Minibinder design against FlbY

The target was the flagellar basal-body protein FlbY from Alphaproteobacteria.

Target sequence: MNLPKRINDLLNVINKLSKIIIMETEHLKKNKRPSEIKSLEKDKTSLSNYYEKEIKELSLLPRDSFTDSTSELEILKSTLNKFKKILDDHNRALFAAKTVTERMIKSISEEVARINNPPRGYNNYSMSFLTPKSNQKPVSIVLNEII

Starting binder: MSEQEKIQKELLKLEEKAEKIMGEAEKKGNGKPPISKETIIIILGAILLAYIYNSDMQKVIDEFMDLL

In silico complex, binder last:
């Protein structure tokens, strides 16, 4: 295989991955729906597998294999440095999304804790068998207790 | 442990915690949570997968640059 062509094909893959990752980063910042990302996920998986395989195979080549590909290799190095910065920005957006999700889970946990702290007393003894099977609202149970 | 491995471990723990909390909220039935358990798990799974891809892609860059 022609090594300059092989490097240029990899550059095309990195550019496509960069576009997808930039779009995912913008989506994360705007909290768009997961369904809009799913179609990109297949393309991302295929491109990332090719990228990782090709980089690893190029890494195994003897260094003197690149003597006729010096300019392509310099472009690849520059492109990889830019790609690393794009991945760093993506990681920052993912951290923000994790933080938002943690806050939502914490808020729900606090609401569940309020529900799980029922009033104490003999009402629970007298009313335990009257609890509706269908998980009806506690308000209807309380109304039944008022004379 | 690397920063990336720590974040991935934290996401796995958060997913387990979310499963328990969201399951309890859905069982009570007194009010629907503002977001479903399935949606939360999908979001966390997507975040975790994206961290793994980013980590793997960055590792091969670092290894390649070290050889050159």
């Amino acid at each position: 295989m022609n090594l300059p062509k092989r490097i240029n094909d990899l550059l095309n893959v990195i550019n496509k991955l960069s576009k997808i990752i930039i779009m995912e980063t913008e989506h994360l910042k705007k909290n768009k729906r997961p369904s809009e990302i799913k179609s990109l996920e297949k393309d991302k998986t295929s491109l990332s597998n090719y990228y990782e395989k090709e980089i690893k195979e190029l890494s195994l080549l003897p260094r003197d294999s690149f003597t006729d590909s010096t300019s392509e290799l310099e472009i690849l190095k520059s492109t990889l440095n830019k790609f690393k910065k794009i991945l760093d920005d993506h990681n920052r957006a993912l951290f923000a999304a994790k933080t938002v999700t943690e806050r939502m889970i914490k808020s729900i946990s606090e609401e569940v804790a309020r529900i799980n702290n029922p009033p104490r007393g003999y009402n629970n003894y007298s009313m335990s068998f009257l609890t509706p099977k269908s998980n009806q609202k506690p308000v209807s149970i309380v109304l039944n207790e008022i004379i | 442990m690397s920063e990336q491995e720590k974040i991935q471990k934290e996401l796995l723990k958060l997913e387990e915690k979310a499963e328990k909390i969201m399951g309890e909220a859905e069982k009570k039935g007194n009010g629907k949570p503002p977001i479903s358990k399935e949606t939360i798990i999908i979001i966390l799974g997507a975040i975790l997968l994206a961290y793994i891809y980013n980590s793997d892609m960055q590792k091969v860059i670092d290894e390649f640059m070290d050889l050159l």

All structures were computed, and the effect of each mutation was judged from a prediction of the interface, not from measurement.

1. The first round changed the binder's Ala18 to Leu in helix 1 and Tyr53 to Phe in helix 2. Ala18 had rested on target Ile105, while Tyr53 only grazed target Glu41, Lys44, Thr45 and Ser48. Predicted binding was about the same, and the starting design remained the current lead. Leu18 kept the same partner and Phe53 settled against target Ile21, Lys44 and Ser48, but hydrogen bonds lost elsewhere may have offset any gain.

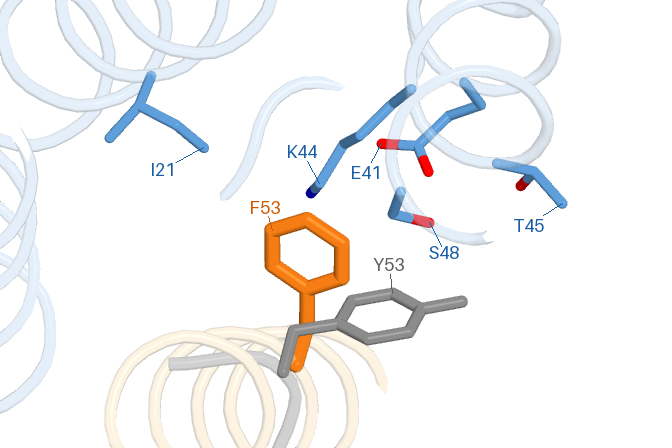
Tyr53 to Phe near target Ile21, Lys44 and Ser48, with the old side chain gray, the new one orange and target residues blue. Each close-up shows one of several predicted models, with close polar atoms joined by dashes; the description keeps to bonds found in a majority of the models.

2. Pro34 to Lys, in the binder's loop, was paired with Ile47 to Lys in helix 2. The old residues had touched target Ile108 and Ala97, respectively. The variant was predicted to bind far worse and was dropped. It could not be placed confidently on the target, so the cause was uncertain, but putting charges at nonpolar contacts was probably costly.

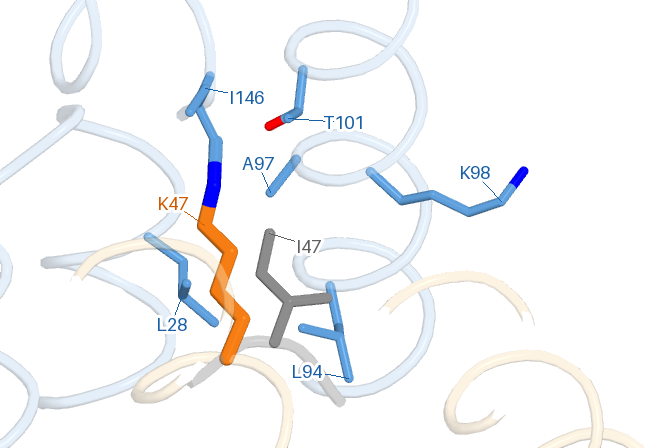
Ile47 to Lys, with target Leu94, Ala97, Lys98 and Thr101.

3. Helix 2 received Tyr51 to Trp, Tyr53 to Phe and Asp56 to Ser. Binder Tyr51 had lain against target Asn91 and Leu94 and hydrogen-bonded to the Phe95 backbone. Tyr53 had made only glancing contacts, and Asp56 sat near the similarly charged target Glu52. Predicted binding hardly moved, so the current lead stayed. Trp51 covered target Leu94 and Phe95, Phe53 packed as in round 1, and Ser56 hydrogen-bonded to Glu52. Relieving that repulsion brought no net benefit in this combination.

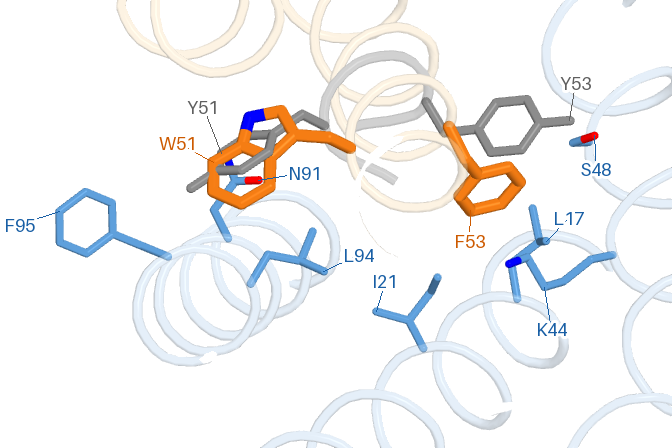
Tyr51 to Trp and Tyr53 to Phe, with target Ile21, Lys44, Ser48, Leu94 and Phe95.

4. Leu11 to Gln and Ala18 to Trp in helix 1 came with Leu67 to Asn at the end of helix 2. The original side chains had contacted target Lys98, Ile105 and Ser59, in that order. Predicted binding was weaker, and the variant was set aside. The binder shifted, leaving Gln11 without a steady partner and Trp18 on target Ile108, while Asn67 bonded to the Ser59 backbone. Binder Glu10 and Leu14 also lost contacts, suggesting that the polar Gln or the bulky Trp had unseated helix 1.

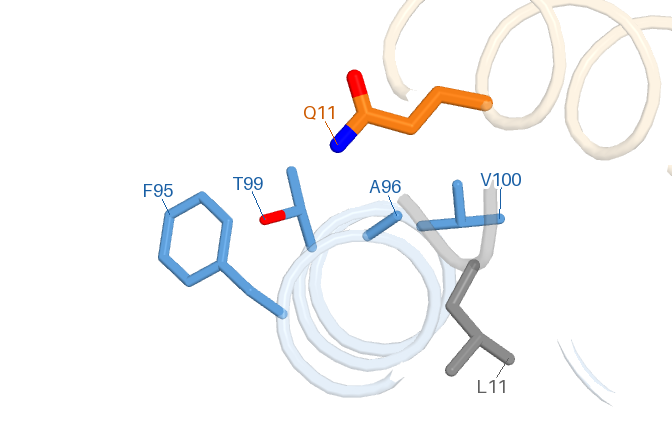
Leu11 to Gln near target Phe95, Ala96, Thr99 and Val100, with the old binder superimposed on the new pose.

5. This round combined Ile21 to Val and Glu24 to Asp in helix 1 with Asn54 to Ala in helix 2. Binder Ile21 had touched target Ile105, Ile108 and Ser109, and Glu24 had reached Val112 and Asn116. Asn54 had hydrogen-bonded to target His90 and Asn91. Predicted binding was essentially unchanged, and none of the mutations was kept. Val21 retained its partners, whereas Asp24 and Ala54 barely reached the target, so those polar contacts appeared dispensable.

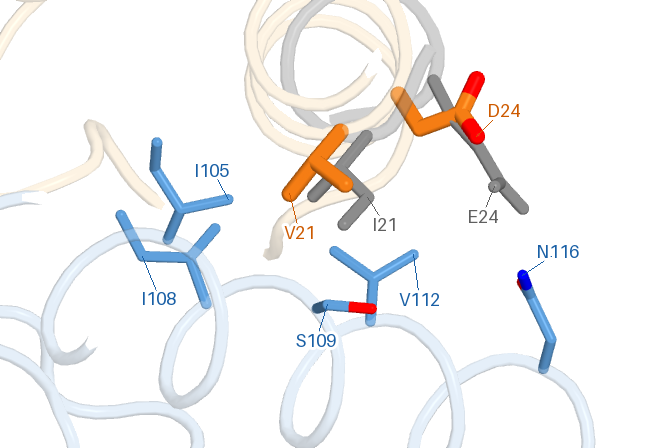
Ile21 to Val and Glu24 to Asp, with target Ile105, Ile108, Ser109, Val112 and Asn116.

6. In helix 2, Tyr51 to Asp replaced the ring lying on target Asn91 and Leu94, and Leu67 to Phe replaced a contact with target Ser59. The pair was predicted to bind worse and was discarded. Phe67 extended to target Arg63 and Phe66, but Asp51 scarcely touched anything. Leaving a short, charged side chain beside the hydrophobic Leu94 probably cost more than Phe67 added.

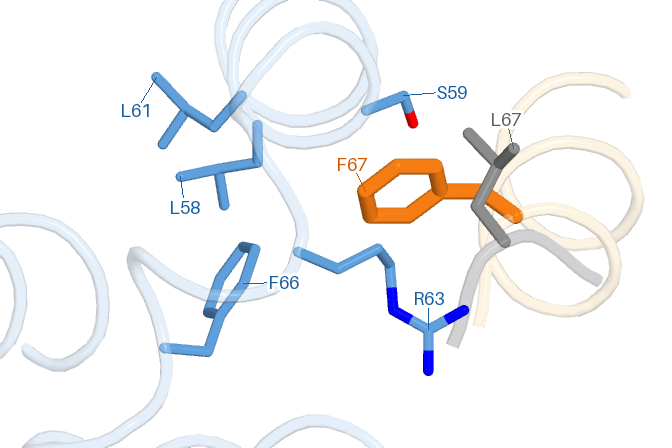
Leu67 to Phe, with target Ser59, Arg63 and Phe66.

7. Tyr51 to Phe and Met57 to Tyr were tested together in helix 2. Binder Tyr51 had contacted target Asn91, Leu94 and the Phe95 backbone, while Met57 sat among target Tyr51, Phe83 and Leu87. Predicted binding was stronger, and this became the current lead. Phe51 packed against target Leu94 and Phe95. Tyr57 kept the methionine's partners, reached target Leu17 and Ile21, and hydrogen-bonded to Ser48. Fuller occupation of this largely hydrophobic pocket was a plausible explanation, although neither mutation was tested alone.

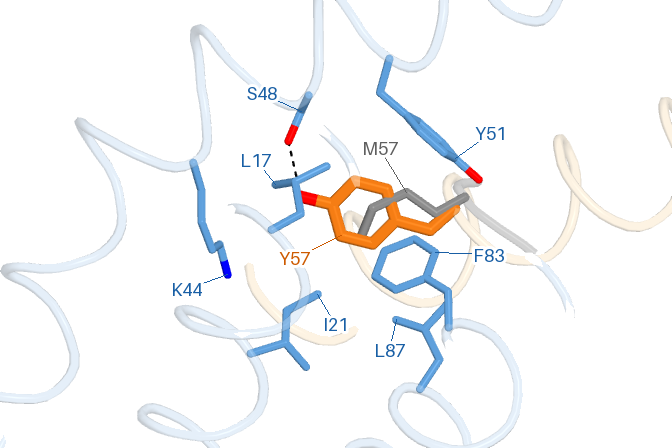
Met57 to Tyr, with target Leu17, Ile21, Ser48, Tyr51, Phe83 and Leu87.

8. Next came Ile21 to Val in helix 1 and Ile61 to Leu in helix 2. In the current lead, binder Ile21 touched target Ile108 and Ser109, and Ile61 touched Leu80, Phe83 and Lys84. The variant was predicted to bind better, and both mutations were carried forward. Val21 added target Ile105, Leu61 kept the same neighbors, and binder Ile40 picked up target Met104. Such small differences suggested a subtle improvement in fit, with no clear single cause.

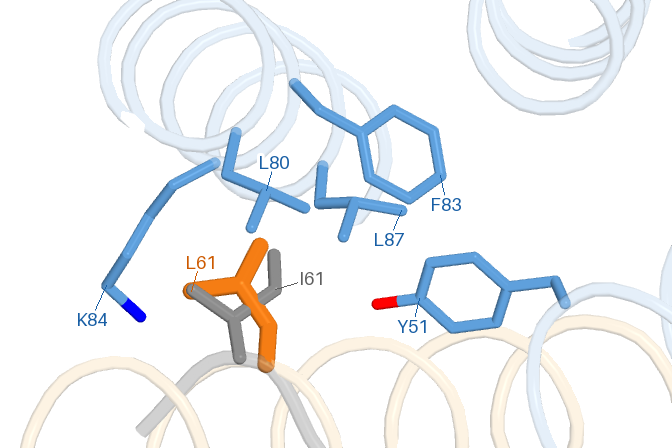
Ile61 to Leu, with target Leu80, Phe83 and Lys84.

9. The mutations were Ile35 to Val in the loop, Tyr53 to Pro in helix 2 and Leu68 to Phe at the C-terminus. Ile35 had contacted target Met104, Tyr53 had contacted Lys44 and Ser48, and Leu68 had contacted Leu73 and Lys77. Predicted binding was much weaker, leaving the current lead in place. Val35 and Phe68 kept those partners, but Pro53 held only Lys44. Proline lacks the backbone NH that a helix needs, and distortion could explain why nearby binder Ala50 and Phe51 lost contacts.

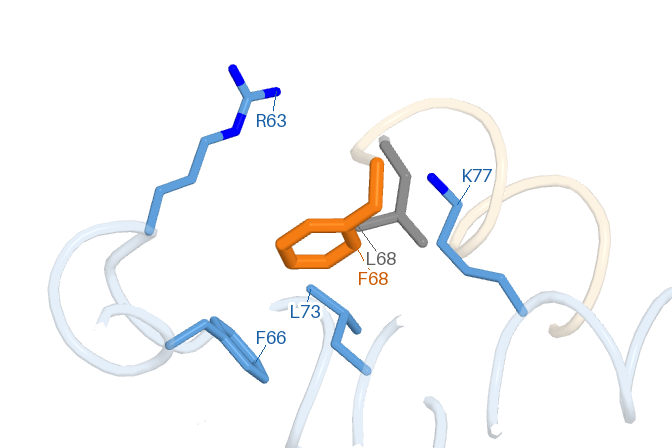
Leu68 to Phe, with target Arg63, Phe66, Leu73 and Lys77.

10. Phe51 to Trp, Tyr53 to Glu and Asn54 to Val all fell in helix 2. Phe51 had covered target Leu94 and Phe95, Tyr53 had lain on Lys44 and Ser48, and Asn54 had hydrogen-bonded to His90 and the Leu87 backbone. This set was predicted to bind worse and was not kept. Trp51 added target Lys98, Val54 packed without hydrogen bonds, and Glu53 formed a salt bridge with target Lys44 but approached target Glu24. Since Trp51 and Ala54 had been tolerated earlier, that repulsion or valine's poor fit to a helix seemed the likelier cause.

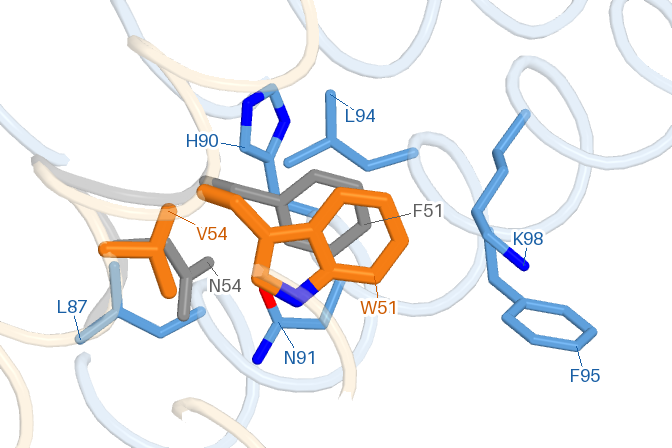
Asn54 to Val and Phe51 to Trp, with target Leu87, His90, Asn91, Leu94, Phe95 and Lys98.

11. Helix 2 next took Ile47 to Leu, Gln58 to Glu and Leu67 to Asn. Ile47 had touched target Ala97, Gln58 had hydrogen-bonded to Lys84 and Asp88, and Leu67 had rested on Ser59. Predicted binding was stronger, making this the current lead. Leu47 reached target Lys98 as well as Ala97, Glu58 hydrogen-bonded to Asn91, and binder Ile7 gained target Phe95. Better packing in this region may have outweighed placing Glu58 near the acidic Asp88. Asn67 barely met the target, suggesting that leucine was unnecessary there.

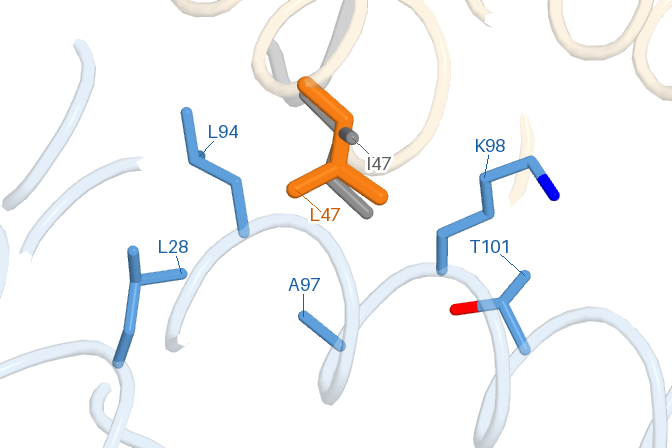
Ile47 to Leu, with target Leu94, Ala97, Lys98 and Thr101.

12. Leu11 to Phe altered helix 1 beside target Lys98, and Val60 to Ala altered helix 2 beside target Tyr51, Glu52, Ile55 and Lys56. The variant was predicted to bind about as well as the current lead, which was retained. Phe11 still lay along Lys98, while Ala60 only brushed Tyr51 and Ile55. The valine's contacts apparently contributed little.

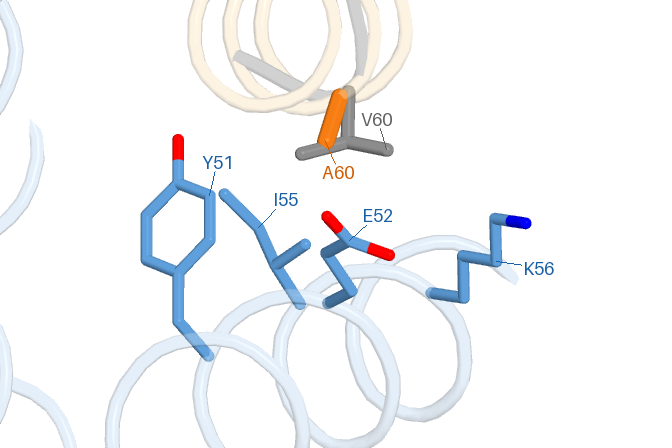
Val60 to Ala, with target Tyr51, Glu52, Ile55 and Lys56.

13. Val60 to Ala returned, alongside Thr39 to Glu in helix 2 and Leu68 to Phe. Thr39 had no steady partner, Val60 sat as before, and Leu68 touched target Leu73 and Lys77. Predicted binding again held level, and nothing was adopted. Glu39 stayed clear of the target, Ala60 touched Ile55, and Phe68 traded its packing for a backbone hydrogen bond to target Arg63. This tolerance of Phe68 pointed further toward the proline in round 9.

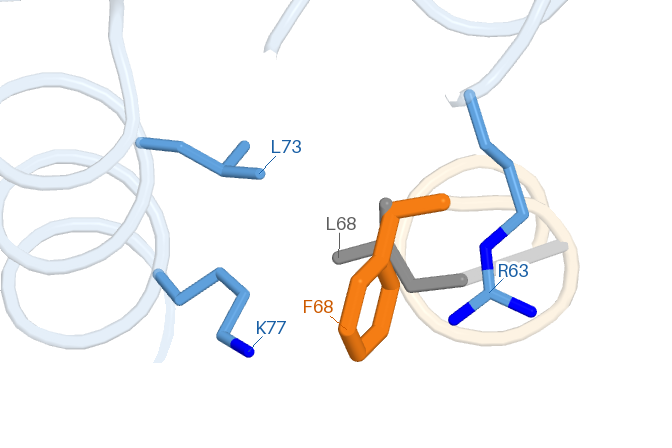
Leu68 to Phe, with target Arg63, Leu73 and Lys77.

14. Leu11 to Gln in helix 1 was joined by Ala50 to Ile and Asp62 to Tyr in helix 2. Leu11 had touched target Lys98, Ala50 had touched Leu94, and Asp62 had formed a salt bridge with Lys84. The result was predicted to bind far worse and was dropped. Gln11 nearly lost contact, Ile50 pressed against target Glu24 as well as Leu94, and Tyr62 replaced the salt bridge with packing and a hydrogen bond. Crowding, the lost charge pair and a looser helix 1 could each have contributed.

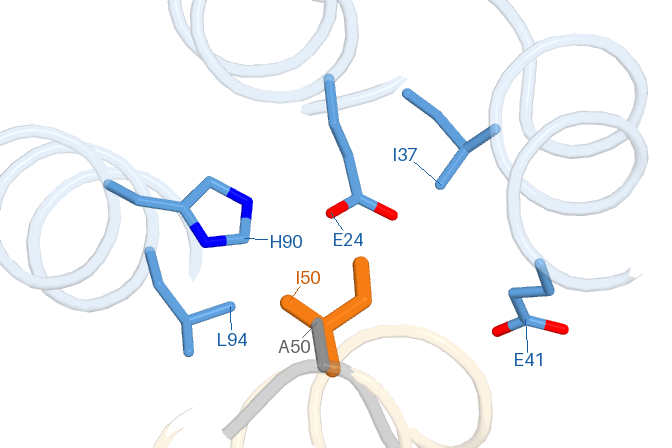
Ala50 to Ile, with target Glu24, His90 and Leu94.

15. Phe51 to Tyr and Tyr57 to Met restored the starting residues in helix 2. Phe51 had covered target Leu94 and Phe95, and Tyr57 had filled the pocket between target Leu17, Ile21, Tyr51, Phe83 and Leu87. Predicted binding weakened, so the current lead stood. Binder Tyr51 regained its bond to the Phe95 backbone but no longer packed on that residue, while Met57 lost target Ile21 and the Ser48 hydrogen bond. This supported the value of the round 7 pair without separating its members.

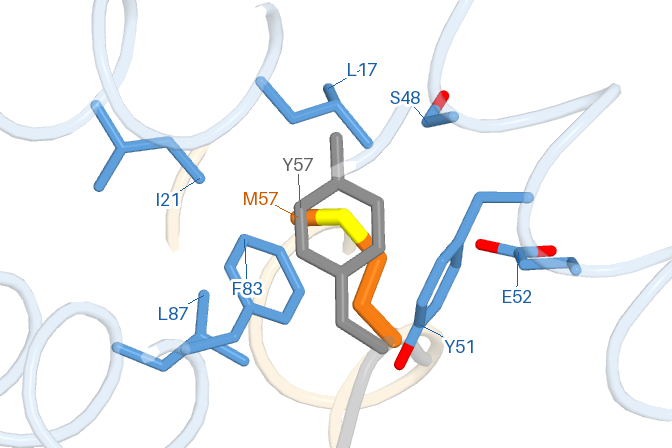
Tyr57 to Met, with target Leu17, Ile21, Ser48, Tyr51, Phe83 and Leu87.

16. Lys17 to Arg in helix 1 was combined with Leu44 to Met and Tyr57 to His in helix 2. Lys17 had touched target Ile105, Leu44 had touched Thr101, and Tyr57 had occupied the pocket by Phe83 and Leu87. Predicted binding was far weaker, and the variant was rejected. No reliable binding position emerged, so there were no contacts to compare. The smaller, more polar histidine may have suited the hydrophobic pocket poorly.

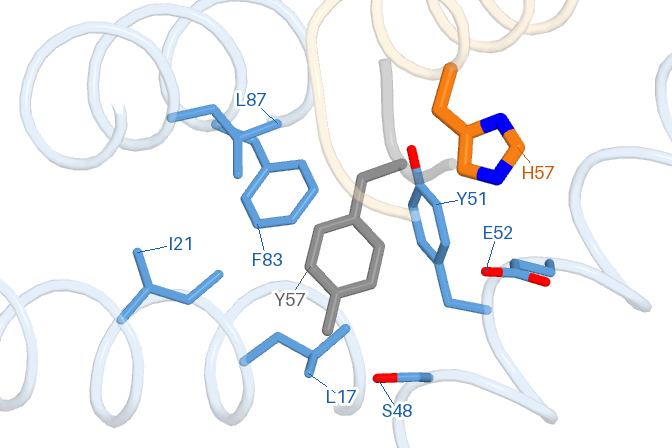
Tyr57 to His near target Leu17, Ile21, Phe83 and Leu87, with the variant superimposed on the earlier design's pose.

17. Asp56 to Asn and Phe64 to Gln were made in helix 2. Asp56 had sat near target Glu52, and Phe64 had nestled among target Ile55, Leu58, Ser59, Leu73, Leu76 and Leu80. The variant was predicted to bind worse and was not adopted. Asn56 barely touched Glu52, and Gln64 contacted only target Ile55, Lys56 and Ser59. Because removing the Asp56 charge had been tolerated in round 3, vacating the leucine-lined pocket was the likelier cause.

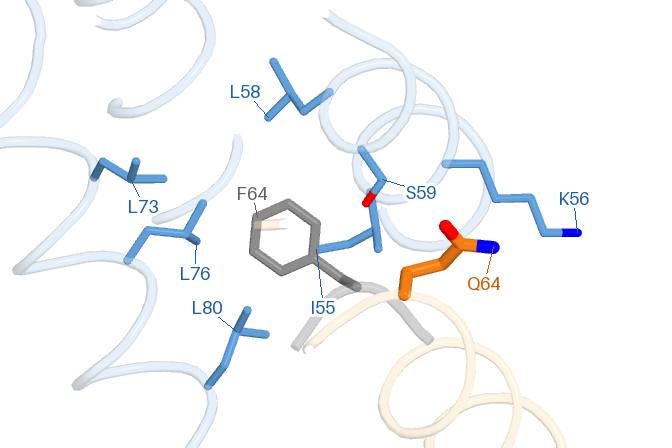
Phe64 to Gln, with target Ile55, Leu58, Leu73, Leu76 and Leu80.

The best design was the lead from round 11, which had a confidently modelled interface and was predicted to bind far better than the start. It carried Ile21 to Val, Ile47 to Leu, Tyr51 to Phe, Met57 to Tyr, Gln58 to Glu, Ile61 to Leu and Leu67 to Asn.

Final binder: MSEQEKIQKELLKLEEKAEKVMGEAEKKGNGKPPISKETIIIILGALLLAFIYNSDYEKVLDEFMDNL

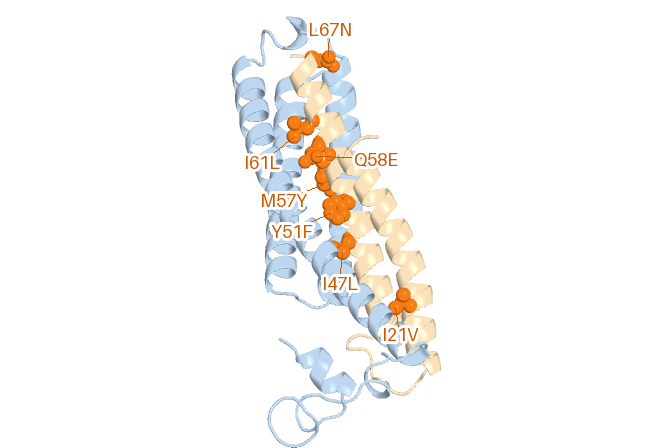
The final complex, with the target pale blue, the binder pale orange and the side chains that differ from the start as orange spheres.

Overall, the predictions favored hydrophobic packing along helix 2, with aromatic side chains at its main contacts. These were binder Phe51 on target Leu94 and Phe95, Tyr57 in the pocket by target Phe83 and Leu87, and Phe64 among the target's leucines. Leucine suited binder positions 47 and 61. In helix 1, the favored pattern was a nonpolar residue at 11 along target Lys98 and Val21 against target Ile105 and Ile108. Binder positions 39, 60, 67 and 68 appeared more forgiving.

The predictions argued against proline within helix 2, charges at binder positions 34, 47 and 51, and more polar replacements at 11, 57 and 64. They also favored keeping Ala50 small and preserving the salt bridge from Asp62 to target Lys84. Because every round combined mutations, each of these preferences remained an inference.